# Nanobody mutations at an acidic helical surface of a THUMP domain-containing protein

A surface crowded with carboxylates is difficult to bind, because each one that is buried gives up water and needs a polar partner in return. The site considered here, on a bacterial THUMP domain-containing protein, posed this problem on glutamate-rich helices interspersed with aliphatic side chains, a histidine and an arginine. The binder was a nanobody (VHH) of 114 residues. All structures and binding effects described here were computed, and none was measured.

Target sequence, possibly one domain of a larger protein: MKVEDPIGFLETIHNLVTEDPHLLHILSRVVPATKTFDFKTADEFEENVTKAVLSWLPKIADRSFHVRMHRRGLKTQLSSQIEEHLLDEELLRALEENGKSGEITFEDPDAIISVETVGERAGLSLWTRDDLRRYPFLGMD

Starting nanobody: QVQLVESGGGLVQAEGSLRLSCLVSGDIPYIPALGWYRQAPGKQREFVARIIRGGITEYADSVRGRFTISKDNSKKTLYLQMGSLQPEDTAVYYCRLLWGTIYWGQGTQVTVSS

Predicted complex (target, then binder):
């Protein structure tokens, strides 16, 4: 889901959950996308998603992070596990190439790069530790 | 500059075997995610097998149990051992590398006669 104001959208959800905490059990996964693209093949997906995550390299430099992918659809040409590993590897390679460090971690990372696919459309977002603390529903699986 | 060169294709009878090789040349300190794809005439290029960091492998359902992917980091070479070949496996097989961008080899023809 792409929104024009991702932070404003998240603040609306935050306020709703603050007023009624039971909404967390209903809002199981709400992740706005800040970048989107269409693809027809796994090759198109991997080329476009790699360019997109590499554009965030300065925001993850010298930090802990991981790529989290969620896909939907009966027919899928992608494996979330394989694509997550490919993107983590590309990010680590790019950091090393730029003289920076980084660490892949799944527990309490400094940042999460979220990749969502529905059919032939992908949406991406990057969330920092401050984002995850204010909007804990971003970290829910 | 990175280049991928496939070899080992050819004509083989059904139920036969072939081993494809992909030599990675260029200034790469290690071989990251590598895979094999194939394209039959009139069809889209499709995934066959890949191997990534840590030795994790993935296979398309159509080749699982018949094909084995492996790599030799010292020789910078990716292999695809293809067994129990069928006419449906006839295609141009491509080696693919993700290293900052996607690199493709020129492809090697595999033809399985019935």
């Amino acid at each position: 889901m792409k929104v024009e104001d991702p932070i404003g959208f998240l603040e609306t959800i935050h306020n709703l959950v603050t007023e009624d905490p039971h909404l967390l059990h209903i809002l199981s996964r709400v992740v706005p996308a800040t970048k989107t693209f269409d693809f027809k093949t796994a090759d198109e997906f991997e080329e476009n998603v790699t360019k997109a995550v590499l554009s965030w390299l300065p925001k993850i430099a010298d930090r802990s992070f991981h790529v989290r992918m969620h896909r939907r659809g009966l027919k899928t040409q992608l494996s979330s596990q394989i694509e997550e590993h490919l993107l983590d590897e590309e990010l680590l390679r790019a950091l090393e190439e730029n003289g920076k460090s980084g660490e892949i971690t799944f527990e309490d990372p400094d940042a999460i790069i979220s990749v969502e696919t529905v059919g032939e459309r992908a949406g991406l977002s990057l969330w920092t530790r401050d984002d995850l603390r204010r909007y804990p529903f971003l970290g829910m699986d | 500059q990175v280049q991928l060169v496939e070899s080992g294709g050819g004509l083989v009878q059904a139920e036969g075997s072939l081993r494809l090789s992909c030599l990675v040349s260029g200034d790469i300190p290690y071989i990251p995610a590598l895979g094999w794809y194939r394209q039959a005439p009139g069809k889209q290029r499709e995934f066959v097998a890949r191997i990534i960091r840590g030795g994790i492998t993935e296979y398309a359902d159509s080749v699982r149990g018949r094909f084995t992917i492996s790599k030799d980091n010292s020789k910078k070479t990716l292999y695809l051992q293809m067994g129990s070949l069928q006419p449906e496996d006839t295609a141009v097989y491509y080696c693919r590398l993700l290293w900052g961008t996607i690199y493709w080899g020129q492809g090697t023809q595999v033809t399985v006669s019935s």

Residues were numbered sequentially along each chain, not by an antibody convention. A script chose the mutations, and each variant was built on and compared with the best design so far, called the working design.

## CDR3 and CDR2

The CDR3 mutations L98M and I102D, made together, lowered predicted affinity. They replaced a branched hydrophobic side chain with a flexible one and added a carboxylate to the loop. Neither the starting nanobody nor this variant could be placed reliably on the target, so no contacts could be assigned. An extra negative charge may have been unwelcome near an acidic surface, but its effect could not be separated from that of the methionine.

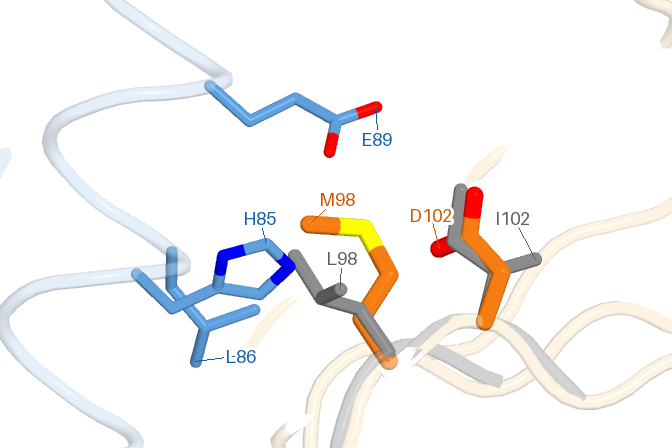
L98M and I102D near target H85, L86 and E89, with the old binder laid onto the new pose (old side chains gray, new ones orange, target residues blue). Only one of the repeated predictions is pictured each time, with dashes for its possible hydrogen bonds; the text follows the consensus of the predictions, so the two can differ.

G100P, also in CDR3, underperformed in silico. Proline removes the backbone amide hydrogen and forbids many conformations open to glycine. The loop may have needed that freedom, although the binding geometry was uncertain both before and after.

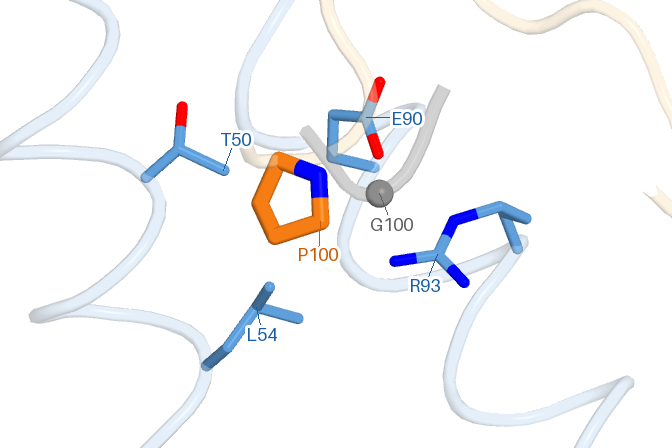
G100P, shown with target T50, L54, E90 and R93.

A variant combining I56F in CDR2 with L98I in CDR3 came out behind in the prediction. Both positions stayed hydrophobic, one gaining a ring and the other branching closer to the backbone. Without a dependable pose, the loss could not be traced to either change.

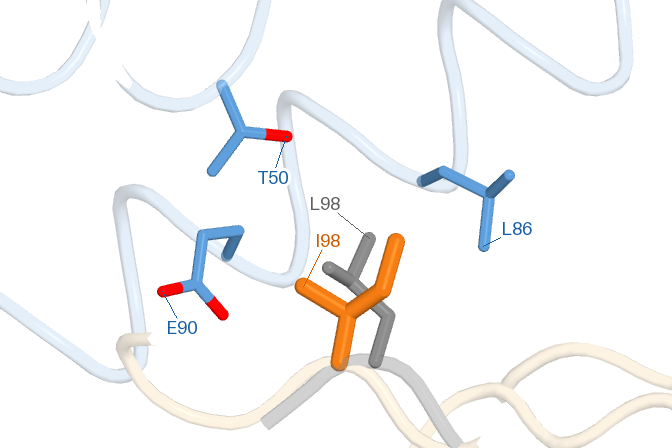
L98I, shown with target T50, L86 and E90.

With I56N alone, the modelled interaction got weaker. A polar amide replaced an aliphatic side chain, which might have cost nonpolar packing, but the model was too uncertain to show this.

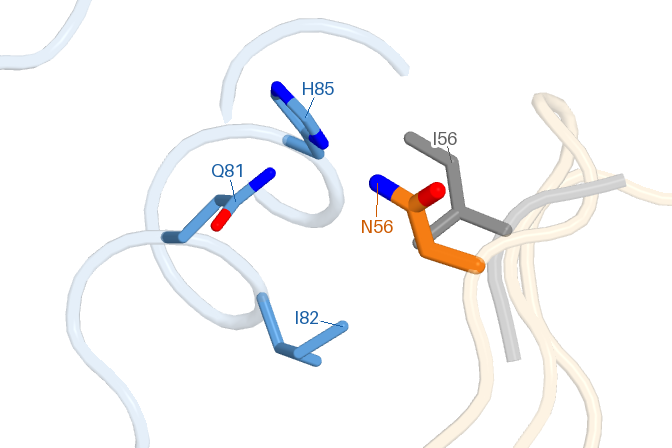
I56N, shown with target Q81, I82 and H85.

L98T was computed to be unfavorable. Threonine is shorter and more polar than leucine, and this single mutation showed that binder position 98 mattered in its own right. The orientation on the target remained unresolved.

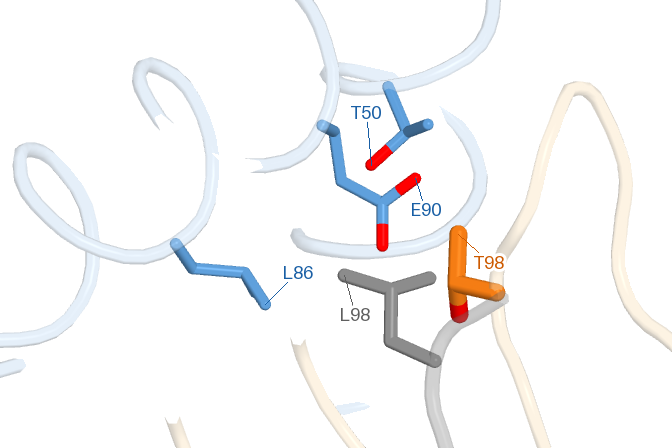
L98T, shown with target T50, L86 and E90.

Predicted affinity was lower for R53Y in CDR2. Losing a positive charge could have reduced attraction to the acidic target, an inference from composition alone, since neither design had trustworthy contacts.

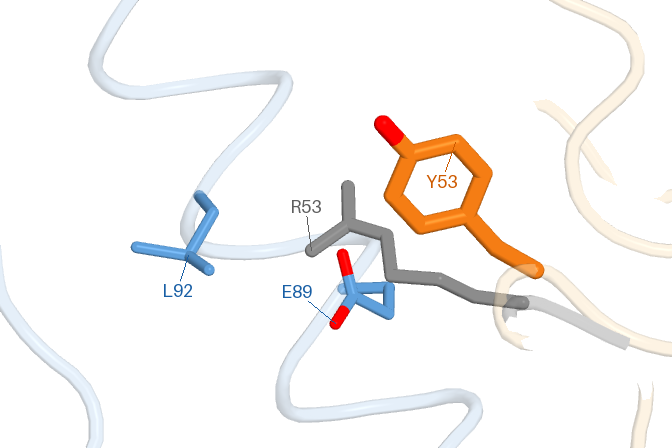
R53Y, shown with target E89 and L92.

L98Y underperformed the working design in silico. A large aromatic side chain thus failed to improve on leucine, as the small threonine had, and it gave no well-defined complex to explain why.

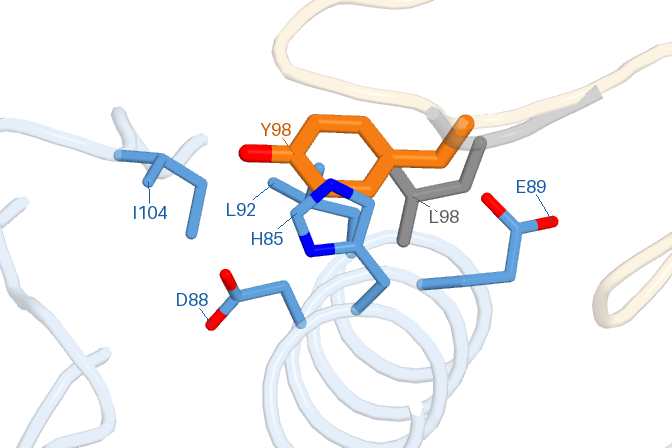
L98Y near target H85, D88, E89 and L92, with the old binder laid onto the new pose.

Pairing R50K in CDR2 with L98Q weakened the modelled interaction. Lysine kept the positive charge but lacked arginine's flat guanidinium group, while glutamine made position 98 polar. The placement was again unreliable and the individual effects unknown. The starting sequence remained the working design.

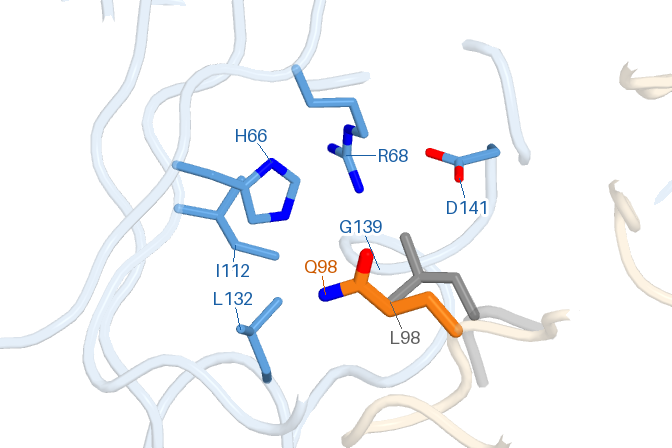
L98Q near target H66, R68, I112 and L132, with the old binder laid onto the new pose.

## CDR1 and the base of CDR2

P32K in CDR1 came out behind in the prediction. It exchanged a compact, rigid residue for a long, flexible cation. No credible pose was available to explain the result, but adding positive charge was evidently not sufficient against this acidic target.

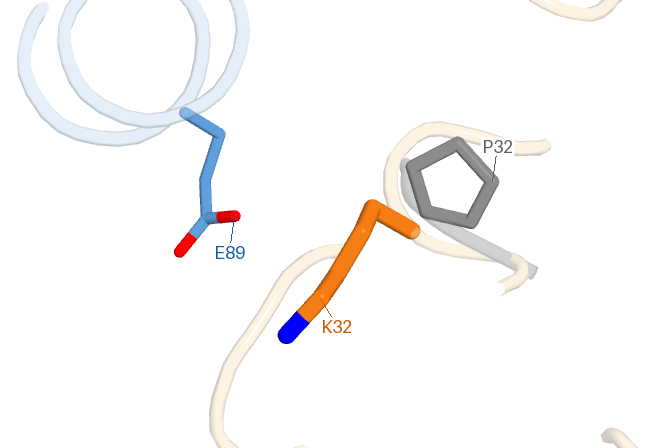
P32K, shown with target E89.

R50Y, at the base of CDR2, gave higher predicted affinity. The nanobody now adopted an interpretable pose, in which its Y50 rested against target L86. An aromatic ring can cover exposed leucine without burying a charge, which may have helped the binder settle in this sequence background. R50Y was carried forward into the working design.

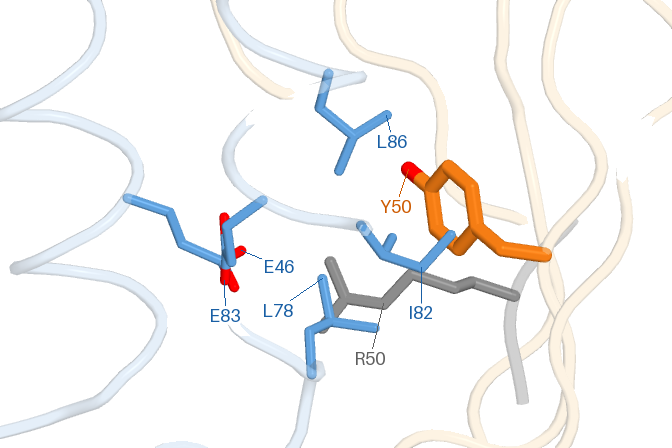
R50Y, shown with target E46, I82, E83 and L86.

## CDR3 along the acidic helices

On this new background, L98P was computed to be unfavorable. Binder L98 had lain against target E90, whose methylene groups offer some nonpolar surface despite the terminal charge. With proline, the complex could no longer be modelled with confidence. Backbone strain or lost packing could each have contributed, and the earlier threonine and tyrosine variants were consistent with a preference for leucine's size and shape.

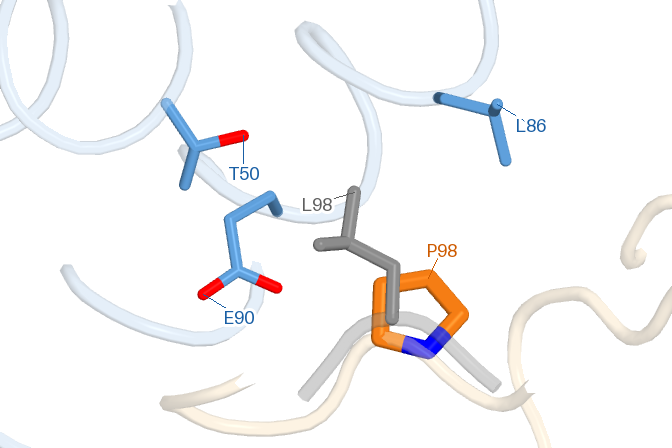
L98P, shown with target T50, L86 and E90.

G100W made the modelled interaction far weaker. In the working design, the backbone of G100 formed a hydrogen bond to target E90, whereas the variant had no dependable placement. Glycine lets a main chain approach its partner closely, and an indole probably obstructed that approach or reshaped the loop. A need for a small, flexible residue would also fit the earlier G100P result.

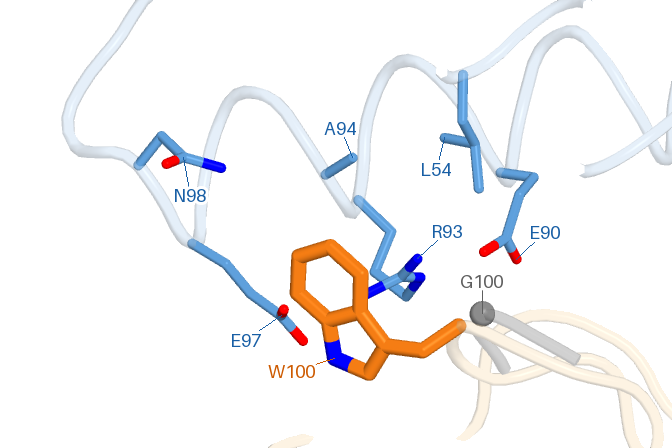
G100W near target L54, E90, R93 and E97, with the variant laid onto the earlier design's pose.

The I102R variant underperformed in silico. Binder I102 had packed against target E46 and E47 while its backbone hydrogen-bonded to E47, and with arginine the pose became uncertain. Although the neighboring glutamates might seem to invite a cation, the branched isoleucine may have been better at covering their nonpolar portions and holding the backbone in place. Aspartate at this position had also accompanied a loss, though alongside L98M.

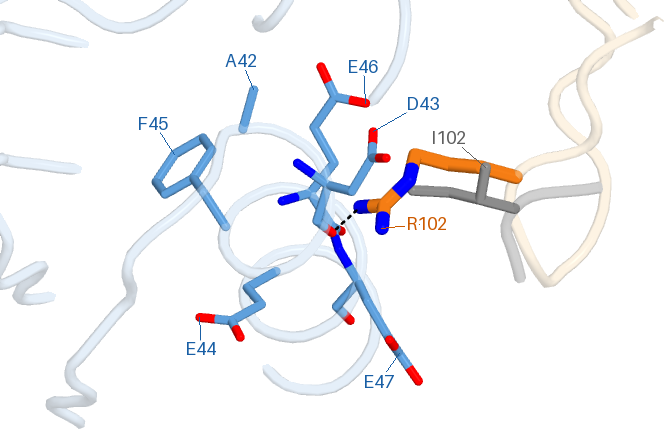
I102R, shown with target D43, E44, E46 and E47.

R96K left predicted affinity about the same. Binder R96 formed a salt bridge with target E46, and the lysine reached both D43 and E46. The added partner brought no clear advantage, suggesting that either cation could serve this acidic patch. The working design kept R96.

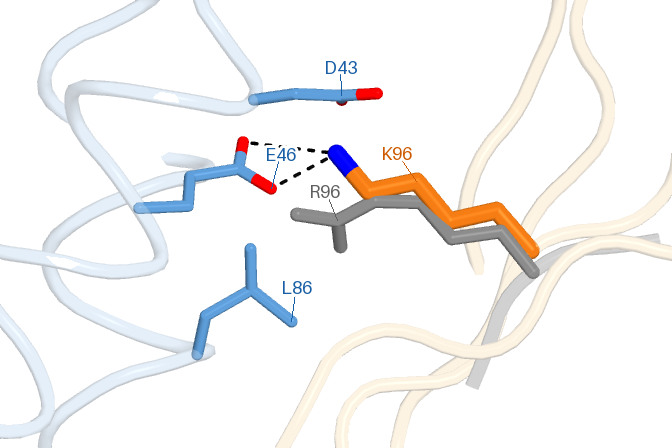
R96K, shown with target D43, E46 and L86.

W99R came out ahead in the prediction. The binder's tryptophan had lain against target R93. Arginine preserved that packing and added a salt bridge to target E97, and binder P32 also came into contact with R93. The mutation put like charges close together, but guanidinium groups can tolerate proximity when carboxylates are nearby, and the bridge to E97 plausibly outweighed the repulsion. W99R joined R50Y in the working design.

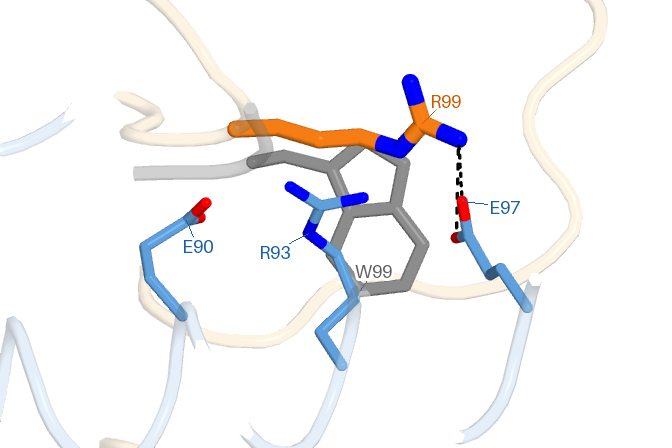
W99R, shown with target E90, R93 and E97.

## CDR2 around target H85 and L86

With I52L, the modelled interaction was essentially unchanged. Binder I52 had touched target E89, and leucine extended this contact to H85 and L86. Elsewhere, binder Y30 gained a hydrogen bond to target E96, while binder P32 lost its packing against target R93 and binder Y50 lost a contact with target I82. These gains and losses may have cancelled, so a locally fuller fit did not improve the whole interface. I52 was retained.

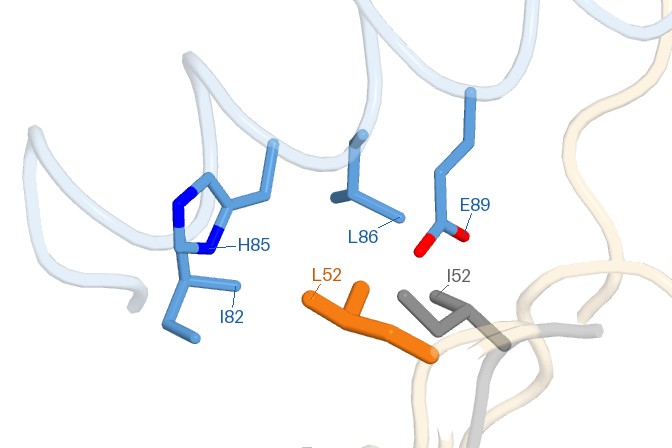
I52L, shown with target I82, H85, L86 and E89.

Y50R and T57I, introduced together, gave much higher predicted affinity. Binder Y50 had covered target I82 and L86, whereas the restored arginine formed salt bridges with target E46 and E83. Binder position 57 made no persistent target contact as either threonine or isoleucine. Packing also grew elsewhere, with binder Y30 meeting target L92, binder P32 meeting target E90 and binder I52 meeting target L86, although binder R53 lost its salt bridge to target E96. Both mutations were kept.

Arginine appeared well suited to linking carboxylates from separate stretches of the target, particularly with I52 now covering L86. It was not simply the superior residue, however, because replacing it with tyrosine had been favorable in the starting sequence. Its value may have depended on R99 anchoring CDR3, or I57 may have acted indirectly on the shape of CDR2. No variant separated these possibilities, so the gain belonged to the pair.

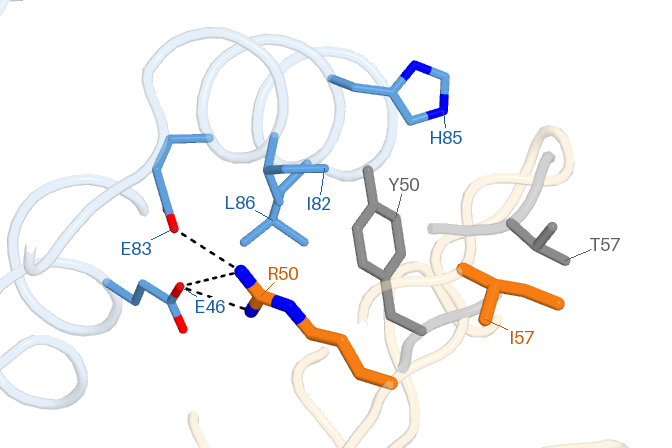
Y50R and T57I, shown with target E46, I82, E83, H85 and L86.

## The assembled interface

This variant was the best design overall and far outperformed the starting nanobody in silico. Because position 50 had returned to arginine, it differed from the start only by T57I and W99R. Its interface was predicted with moderate confidence.

Final nanobody: QVQLVESGGGLVQAEGSLRLSCLVSGDIPYIPALGWYRQAPGKQREFVARIIRGGIIEYADSVRGRFTISKDNSKKTLYLQMGSLQPEDTAVYYCRLLRGTIYWGQGTQVTVSS

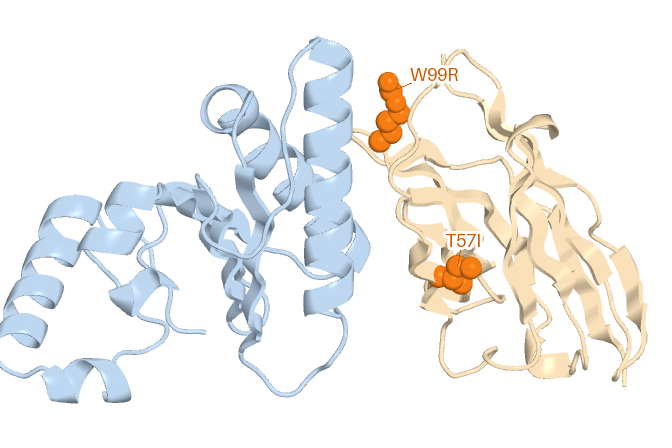
The whole final complex, with the target pale blue, the binder pale orange and the side chains changed by T57I and W99R as orange spheres.

The predictions favored positive side chains where they could reach particular carboxylates: binder R50 at target E46 and E83, binder R96 at target D43 and E46, and binder R99 at target E97. Lysine served about equally well at position 96, while the preference at position 50 could not be separated from the surrounding sequence.

Between these charges, the models favored close packing and backbone hydrogen bonds. In CDR3, this meant leucine at 98 against target L86, glycine at 100 with its backbone bonded to target E90, and T101 and the I102 backbone bonded to target E47. In CDR2, the aliphatic I52 and I56 lay against target H85, with I52 also covering L86, and binder R53 contacted target H85 and E89. In CDR1, the rings of Y30 and P32 covered the target stretch from E89 to R93.

The predictions argued against proline or bulk at binder position 100, with tryptophan especially costly, and against the replacements tried for L98, R53 and I56, some of which were tested only in pairs. They also disfavored cations at positions 32 and 102. Even on so acidic a target, the favored binder carried positive charge where a partner lay within reach and kept compact, uncharged residues where its loops lay close to the helices.